# Fitting an antibody to riboflavin kinase

An isoleucine on a loop of metazoan riboflavin kinase sits where the heavy and light chains of our starting antibody Fv come together, and both chains touch it. From there, the heavy CDR-H3 loop reaches across to the target's strands.

The target sequence: MISVLPLLVSGKVVKGFGRGGKDLGCPTANLDDEVLENLPKSLICGVYYGLARVGNGEVYKTALSIGLNPHYGNERKTLEVHLIDFHVADFYGSEIRVLIVGFIREMTAFISLDHLKAAIANDIAVSKEELPAELVDKFKIEYFSE

The starting Fv: VH: QVQLQESGPGLVKPSETLSLTCTVSGGSISISSFFVGWIRQPPGKGLEWIGSIFYSGITLYNPSLKSRVTISVDTSKNQFSLKMNSMTAADTAVYYCARAFLGGVISSYWILDLTFAYWGQGTLVTVSS VL: QSALTQPPSVSGAPGQRVAISCTGSSANIGAGYDVHWYQQLPRTAPKLLIYGNDKRPSGVPDRFSGSQSGTSASLVITGLQPEDEADYFCQSNDDISAAYVFGTGTKVTVL

Predicted structure:
């Protein structure tokens, strides 16, 4: 129950920190720092579901995270988008438009890659359940019309 | 020069709760880039990781111990705490706290690669039957 | 049944080379997790010796070196010194136990 949602953000796909989507077996996109600095303060760190479009392509369901990178002493935020059923390679530098729709869960840390993959699979399942076709069509018209 | 010192009872009765405190000095506990870990070593045996806590409160537990372990931080006192319920003779060990460095992160979901760089002297906890 | 297995002991004369293996599996070292090494002198706490497979913290002599290949790692001590007599433990993440795991430990004896 976050009053600023749904929230539309746009930016460029950049490389994230550490080992990215190839280690996780699914494509991921990170948004640049300027977008992150302008996010509403009421948008807490956590995992969210939503929709995204890379360039002028199709709209995909997403699971996305807003988190802190513990490598930085100033607790800089990150936004990382997992594109569901997305099979396009090499999308760094592309424009991305992201609609953040709802909250799934708080952030956590993992020791095991297998446990992280299971958590992401559950996040994907929640995104698919919360975004039925009728709602997706409504959001495409409202937020993704050129 | 960072120093860690464990404190607490050296003797615990079976079925009771162990309570240990780790006090950090010579540095700042408010450093947001490190974890504190608890590791134990039965006499003459190897090392077992119990759990770790980040300054923000993010906590990791060894799943084999998680049901009876709680780790917490009091930043106003530069103190980290370990509670372990239902102690048995098998829990007799030297208990260490250690400052951990972060080796790597996989995405913002945080697979944590911790190295335990600074260790306390350790405190022997005996569980007497 | 440890996730990381080490020989119980190795020995060498002063000046010699010794190597300590850390044998893991596809669930830990073989999954791409780094290996760290600790030295434990008698009746003292462990001390970080090698991190990130092959990196030495400040103050650790260059006669200590680490490496990783496949599902195993190795700690090598060249120019063995009497003060190197200690227990040595490796450490890595393990996907099966979902924990940081330490190796079974190796006692180095200087003859």
């Amino acid at each position: 129950m976050i009053s600023v949602l749904p929230l539309l953000v746009s930016g460029k796909v950049v490389k994230g920190f550490g080992r990215g989507g190839k280690d996780l077996g699914c494509p991921t996109a990170n948004l640049d720092d300027e977008v992150l600095e302008n996010l509403p303060k009421s948008l807490i760190c956590g995992v969210y579901y939503g929709l995204a479009r890379v360039g002028n392509g199709e709209v995909y369901k997403t699971a996305l995270s807003i988190g802190l990178n513990p490598h930085y002493g100033n607790e800089r935020k990150t936004l990382e988008v997992h594109l569901i059923d997305f099979h396009v390679a090499d999308f760094y530098g592309s424009e991305i438009r992201v609609l953040i729709v709802g909250f799934i869960r708080e952030m956590t840390a993992f020791i095991s890659l297998d446990h992280l993959k299971a958590a992401i699979a559950n996040d994907i399942a929640v995104s698919k359940e919360e975004l039925p076709a009728e709602l997706v069509d409504k959001f495409k018209i409202e937020y993704f019309s050129e | 020069q960072v120093q860690l010192q464990e404190s607490g009872p050296g003797l615990v009765k079976p079925s009771e709760t162990l309570s240990l405190t780790c006090t950090v000095s010579g540095g700042s506990i408010s450093i947001s880039s490190f974890f504190v870990g608890w590791i134990r070593q039965p006499p003459g045996k190897g090392l077992e990781w119990i759990g770790s806590i980040f300054y923000s409160g993010i906590t990791l537990y060894n799943p084999s111990l998680k049901s009876r372990v709680t780790i917490s931080v009091d930043t106003s006192k530069n103190q980290f705490s370990l509670k372990m319920n239902s102690m048995t003779a098998a829990d007799t060990a030297v208990y260490y706290c250690a400052r951990a460095f972060l080796g790597g992160v996989i995405s913002s979901y945080w697979i944590l690669d911790l190295t335990f760089a600074y260790w306390g002297q350790g405190t022997l906890v005996t569980v007497s039957s | 049944q440890s996730a990381l297995t080490q020989p119980p002991s190795v020995s060498g004369a002063p000046g010699q080379r010794v190597a300590i293996s850390c044998t893991g599996s596809s669930a830990n070292i073989g999954a791409g997790y780094d290996v760290h090494w600790y030295q434990q002198l008698p009746r003292t706490a462990p001390k970080l010796l090698i991190y990130g497979n092959d990196k030495r913290p400040s103050g650790v002599p260059d006669r200590f070196s680490g490496s990783q290949s496949g599902t195993s790692a190795s700690l090598v001590i060249t120019g063995l010194q009497p003060e190197d007599e200690a227990d040595y433990f490796c450490q890595s993440n393990d996907d099966i136990s979902a924990a940081y795991v330490f190796g079974t430990g190796t006692k180095v004896t200087v003859l």

Every structure and change in binding described here is a computational prediction, not an observation. Numbering is sequential along each chain. Binder residues are marked heavy or light, and all others belong to the target. Each round modifies the incumbent, the best design so far.

## Round 1

Heavy S33 in CDR-H1 grazes P70, and light Y100 in CDR-L3 rests on that isoleucine, target I111. Imagine making heavy S33→G and light Y100→L together: how would affinity compare?

It is predicted to be lower, so the starting design stays. The variant has no reliable modelled pose. Losing the aromatic ring may matter, but either replacement could be responsible.

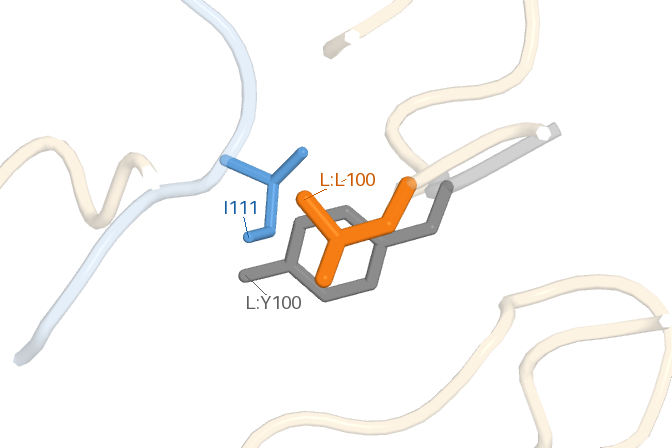
Light Y100→L beside target I111, with the old side chain gray, the new one orange and target residues blue. Each close-up shows one of several predicted models, with close polar atoms joined by dashes; only those that persist from model to model count as bonds in the text.

## Round 2

Heavy L112 in CDR-H3 lies against A109 and shares a backbone hydrogen bond with F110. How would heavy L112→V change engagement with the target?

It strengthens predicted engagement, and the variant becomes the incumbent. Valine keeps both contacts while the pose shifts. Its shorter, β-branched side chain may suit the backbone pairing, though the contacts alone do not explain the gain.

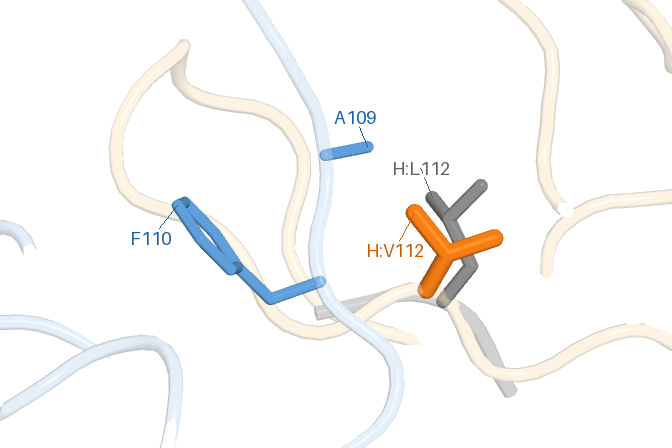
Heavy L112→V beside target A109 and F110.

## Round 3

In the shifted pose, heavy W110 in CDR-H3 touches A109 and pairs its backbone with that of target F110. Would the Fv bind better or worse after heavy W110→H?

Far better, by prediction, and the replacement is kept. Histidine lies against R19 and hydrogen-bonds to both R19 and E80. A small polar ring probably suits these charged neighbors better than a bulky indole.

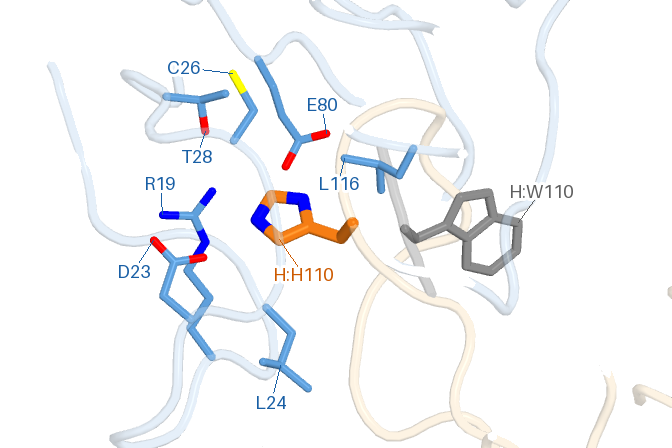
Heavy W110→H among target residues including R19, D23 and E80.

## Round 4

Heavy Y109 in CDR-H3 nestles against A63, L64, S65 and I120 and hydrogen-bonds to D123. Is heavy Y109→M an improvement?

No, it is a large predicted step backward, and tyrosine stays. No dependable pose emerges. Flexible methionine may be a poor substitute for a flat ring between the target's strand and helix.

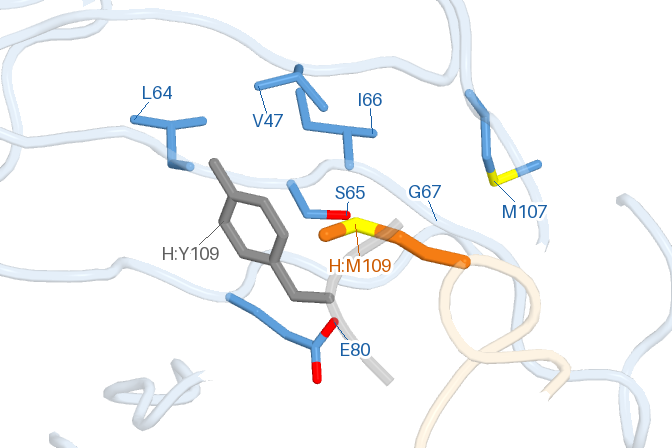
Heavy Y109→M, laid onto the earlier pose, near target L64, S65 and E80.

## Round 5

Heavy S32 in CDR-H1 brushes P70 and G73, while heavy S107 in CDR-H3 hydrogen-bonds to S65 and E80. Do heavy S32→Y and heavy S107→R make a poorer binder?

Yes, a far poorer one is predicted, and neither is kept. The variant cannot be placed with confidence. Swapping small serines for large side chains could crowd either spot.

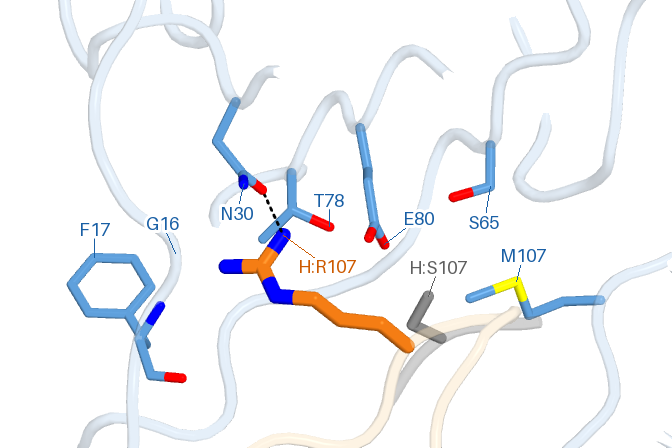
Heavy S107→R near target F17, S65 and E80.

## Round 6

Return to heavy Y109, lodged between the A63–S65 strand and I120 and bonded to D123. How would affinity compare after heavy Y109→S?

Computed affinity is much lower, so the incumbent holds. Again there is no trustworthy pose. Serine offers a hydroxyl without the ring, suggesting that tyrosine's bulk and reach matter.

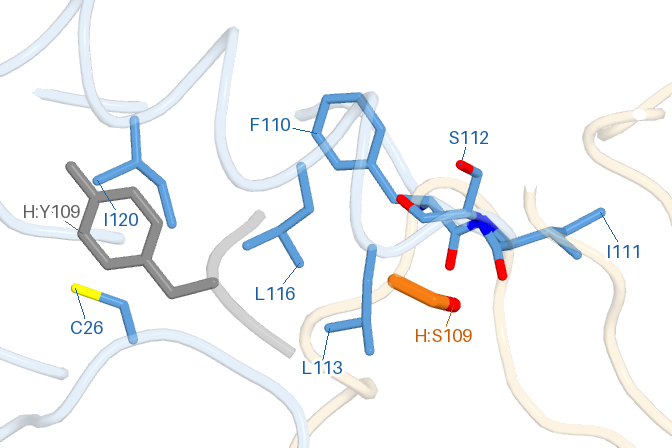
Heavy Y109→S, laid onto the earlier pose, near target F110, L116 and I120.

## Round 7

Heavy S33 now leans on P70, and heavy Y109 still occupies its pocket beside D123. How would heavy S33→K with heavy Y109→W change engagement?

The pair strengthens modelled engagement, and both carry forward. Lysine touches G73. Tryptophan keeps tyrosine's contacts, including the D123 bond, and adds L24, V47, E80 and H82, although neighboring CDR-H3 residues lose hydrogen bonds. A fuller pocket is a plausible cause, but lysine may share the credit.

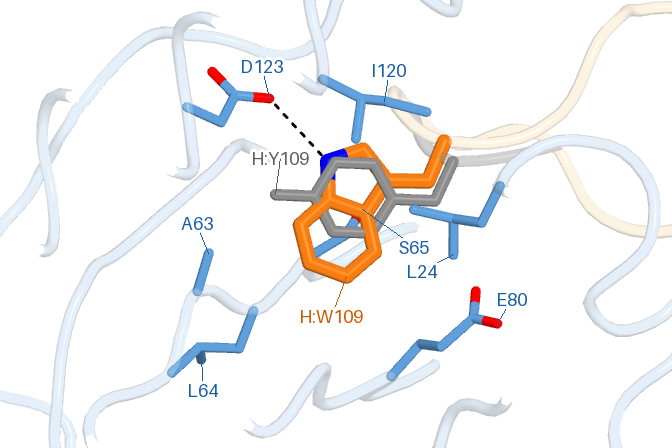
Heavy Y109→W among target L24, S65, E80, I120 and D123.

## Round 8

Light A98 in CDR-L3 only skims target I111, S112 and H115. Is light A98→Y an improvement?

No, it is predicted to be on par, and alanine stays. Tyrosine settles against S112 and H115, and light D34 gains a salt bridge to R19. These extra contacts bring no evident benefit.

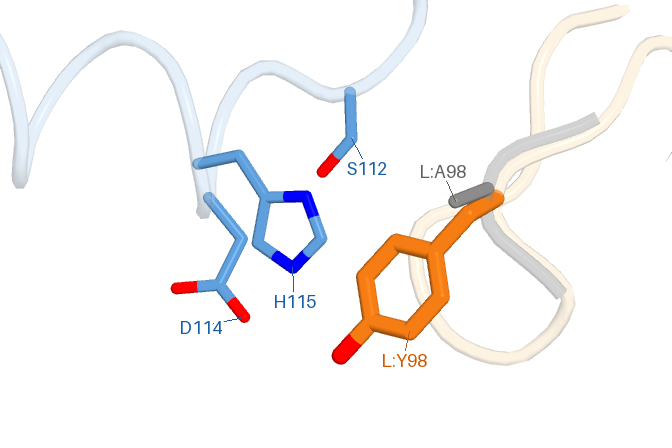
Light A98→Y beside target S112, D114 and H115.

## Round 9

In CDR-H3, heavy V105 touches F17, N69 and T78, and heavy S108 hydrogen-bonds to the backbone of target T108. Would binding be better or worse after heavy V105→P and heavy S108→P?

Better, the prediction says, and both join the incumbent. Heavy P105 retains only F17. Heavy P108 fits against G46, V47, S65 and M107, and its backbone bonds to target R105. Proline restricts backbone motion, so either or both may help hold the loop in a fitting shape.

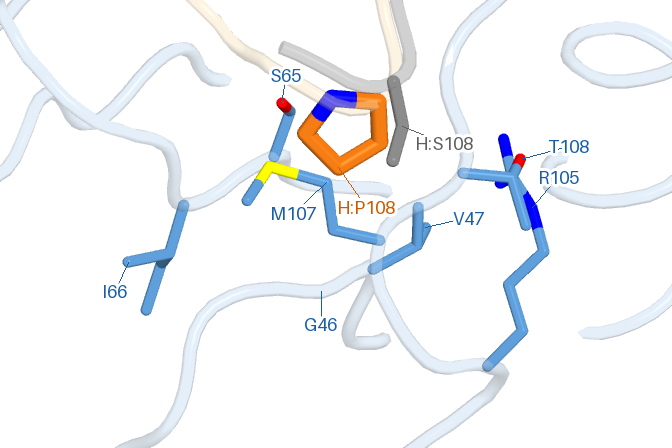
Heavy S108→P near target G46, V47, R105 and M107.

## Round 10

Heavy P108 now sits against G46, V47, S65 and M107. Is the heavy P108→N variant a poorer binder?

Yes, it is predicted to be poorer, so proline remains. Asparagine hydrogen-bonds to S65 and the backbones of G46, I66 and T108, but the R105 bond disappears and heavy W109 loses V47. The new bonds may not repay the cost of stripping water from an amide and loosening the loop.

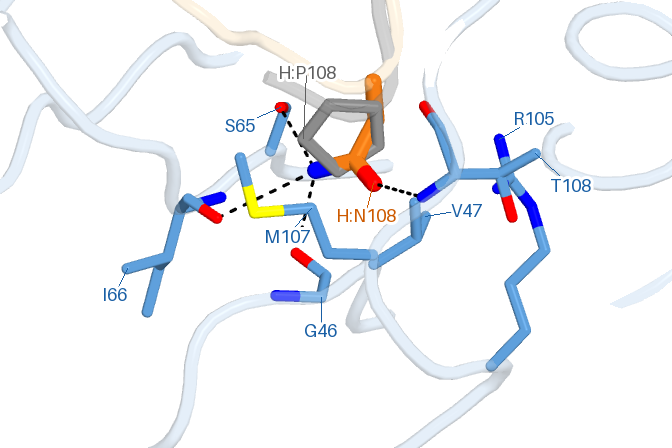
Heavy P108→N near target G46, S65, I66 and T108.

## Round 11

Heavy P108 covers V47 and M107, while heavy W109 fills the pocket lined by A63, H82 and I120. Imagine heavy P108→F with heavy W109→R: how would affinity compare?

It is expected to be far lower, and both are dropped. Phenylalanine takes over much of tryptophan's pocket, while arginine touches T28 and E80 and bonds to the C26 backbone. Neither reaches I120 or D123, so the rearranged loop probably fills the site less well.

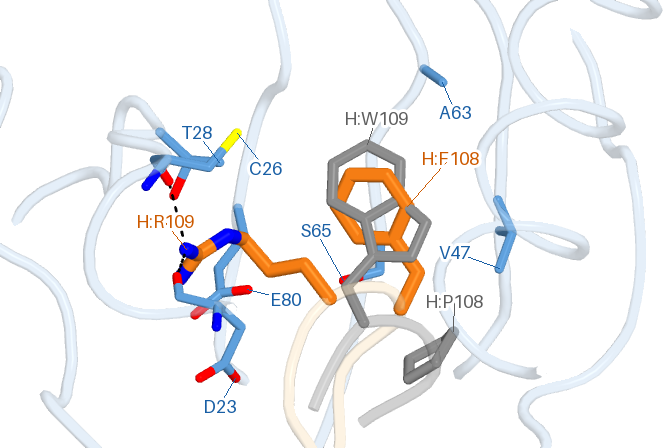
Heavy P108→F and heavy W109→R near target C26, T28, V47 and E80.

## Round 12

Heavy I106 in CDR-H3 touches M107 and pairs its backbone with that of L68. How would heavy I106→D change engagement?

It leaves predicted engagement about unchanged, and isoleucine stays. Aspartate loses M107 but preserves the L68 bond, suggesting that the backbone matters more here than the side chain.

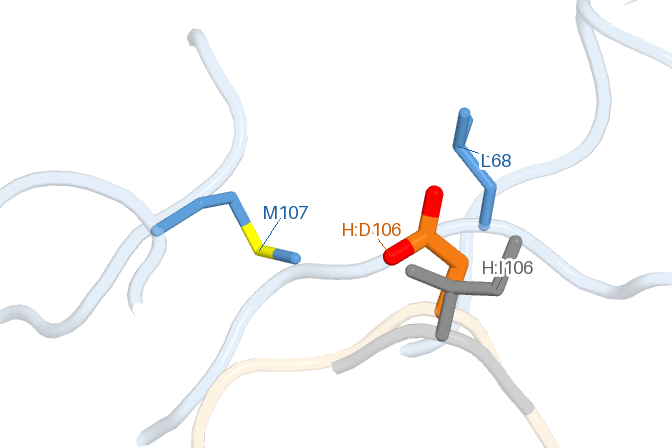
Heavy I106→D beside target L68 and M107.

## Round 13

Heavy L60 in CDR-H2 rests on target A109 and I111, and heavy P108 lies by V47 and bonds to R105. Would the Fv bind better or worse after heavy L60→E and heavy P108→I?

Much worse, apparently, in the model, so neither is kept. The pose shifts, and glutamate bonds to the L113 backbone. Isoleucine meets V47, S65, M107 and F110, but the loop's bonds to R105 and L68 vanish. A charge at a nonpolar contact, the loss of proline, or both could be the cause.

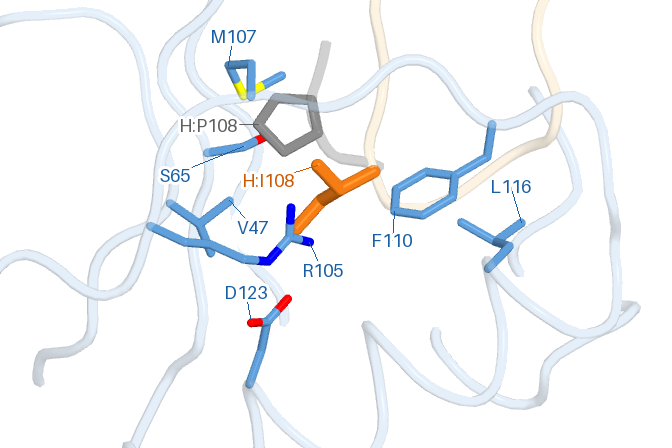
Heavy P108→I near target V47, S65, M107 and F110.

## Round 14

Heavy W109 fills its pocket and bonds to D123, while heavy I111, also in CDR-H3, touches target I111, L113 and L116. Is heavy W109→F with heavy I111→V an improvement?

No, the pair is computed to be on par, and the incumbent stands. Phenylalanine keeps most pocket contacts without the D123 bond, and valine adds R19, F110 and a backbone bond to D23. An aromatic ring may matter more than the D123 bond, though gains elsewhere could mask a loss.

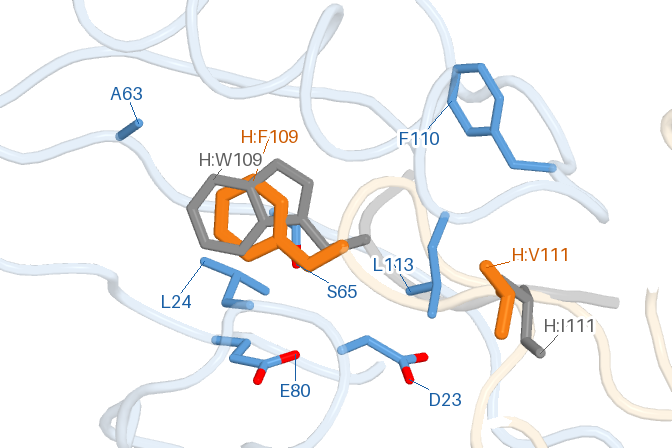
Heavy W109→F and heavy I111→V near target D23, A63, F110 and L113.

## Round 15

Heavy P108 contacts G46, V47, S65 and M107, whereas light G32 in CDR-L1 hardly reaches G21 and K22. Do heavy P108→Q and light G32→H make a poorer binder?

Yes, far poorer by prediction, and both are discarded. Glutamine reaches I120 and D123, heavy W109 loses V47 and L64, and the histidine's backbone bonds to R19. Glutamine may be competing for tryptophan's pocket, although its effect is not isolated.

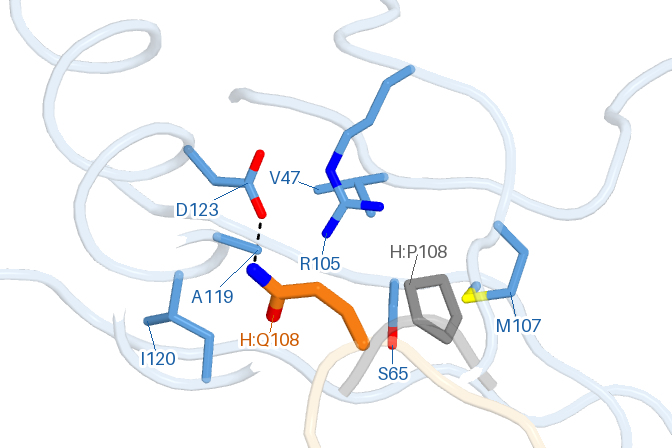
Heavy P108→Q near target V47, I120 and D123.

## Round 16

Light D95 in CDR-L3 hydrogen-bonds to S112 and the L113 backbone, but lies against the similarly charged D114. How would affinity compare after light D95→Y?

Predicted affinity is much lower, so aspartate stays. Tyrosine touches D114 but makes neither bond, and light N93 loses its bond to target I111. Aspartate probably caps the start of the target helix, a role that seems to outweigh the nearby repulsion.

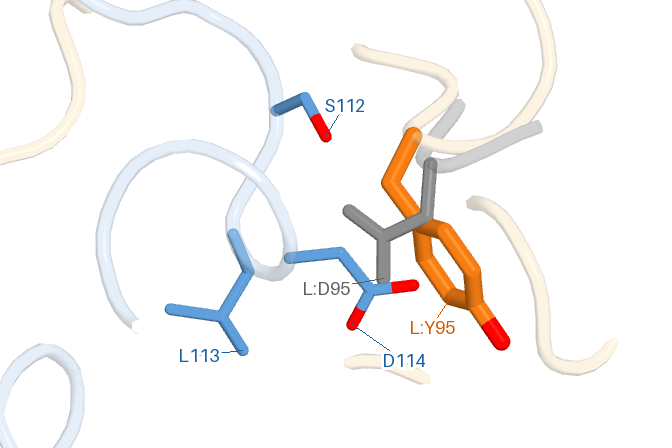
Light D95→Y beside target S112, L113 and D114.

## Round 17

Light Y33 in CDR-L1 touches L113 and bonds to its backbone, alongside the bonds light D95 makes to S112 and L113. How would light Y33→W with light D95→S change engagement?

The pair greatly weakens modelled engagement and is not kept. Tryptophan loses L113 and only brushes target R19 and I111, while the serine still bonds to S112 and L113. Losing tyrosine's hydroxyl, aspartate's charge, or both may explain the drop.

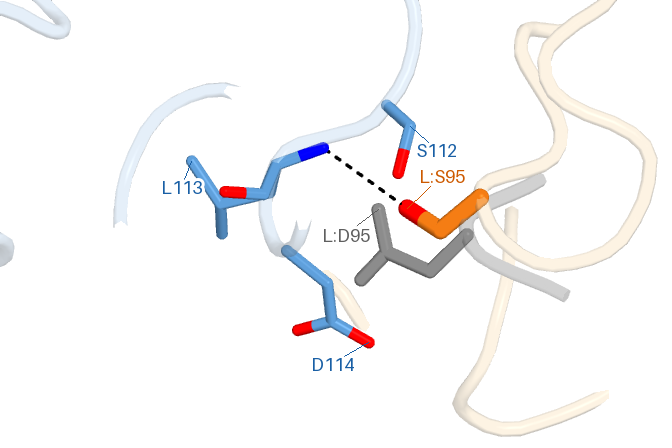
Light D95→S beside target S112, L113 and D114.

## What the target asks of a binder

The best design is the incumbent from round 9, predicted to bind far better than the start. It carries heavy S33→K, V105→P, S108→P, Y109→W, W110→H and L112→V, with the light chain unchanged. Its interface is confidently modelled and includes a salt bridge from heavy K33 to E75.

Its sequence: VH: QVQLQESGPGLVKPSETLSLTCTVSGGSISISKFFVGWIRQPPGKGLEWIGSIFYSGITLYNPSLKSRVTISVDTSKNQFSLKMNSMTAADTAVYYCARAFLGGPISPWHIVDLTFAYWGQGTLVTVSS VL: QSALTQPPSVSGAPGQRVAISCTGSSANIGAGYDVHWYQQLPRTAPKLLIYGNDKRPSGVPDRFSGSQSGTSASLVITGLQPEDEADYFCQSNDDISAAYVFGTGTKVTVL

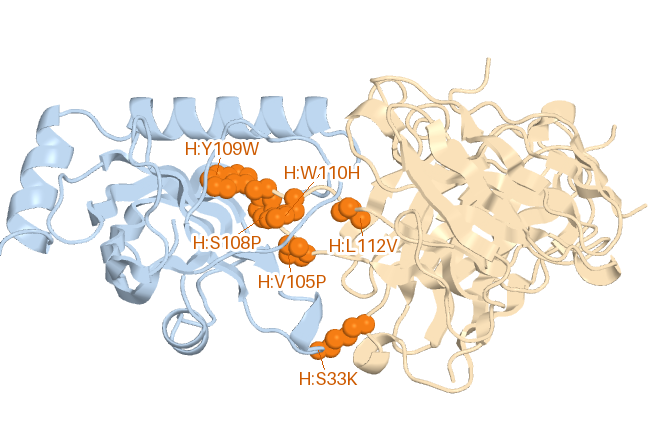
The final complex, with the target pale blue, the binder pale orange and side chains that differ from the start as orange spheres.

The predictions favor an interface built on CDR-H3. Heavy 109 needs an aromatic ring between the target's strands and I120, and heavy 110 does much better with histidine near E80 than with tryptophan. Proline is favored at heavy 108, having arrived together with proline at heavy 105, and valine beats leucine at heavy 112. Heavy 106 tolerates aspartate while its backbone stays paired with L68.

Around target I111, the favored design retains nonpolar packing from heavy W49, heavy L60 and light Y100, while light Y33, N93 and D95 hydrogen-bond along target I111–L113. The predictions argue against removing the ring at heavy 109, giving up proline at heavy 108, or putting a bulky residue in place of light D95, even to remove a nearby like charge.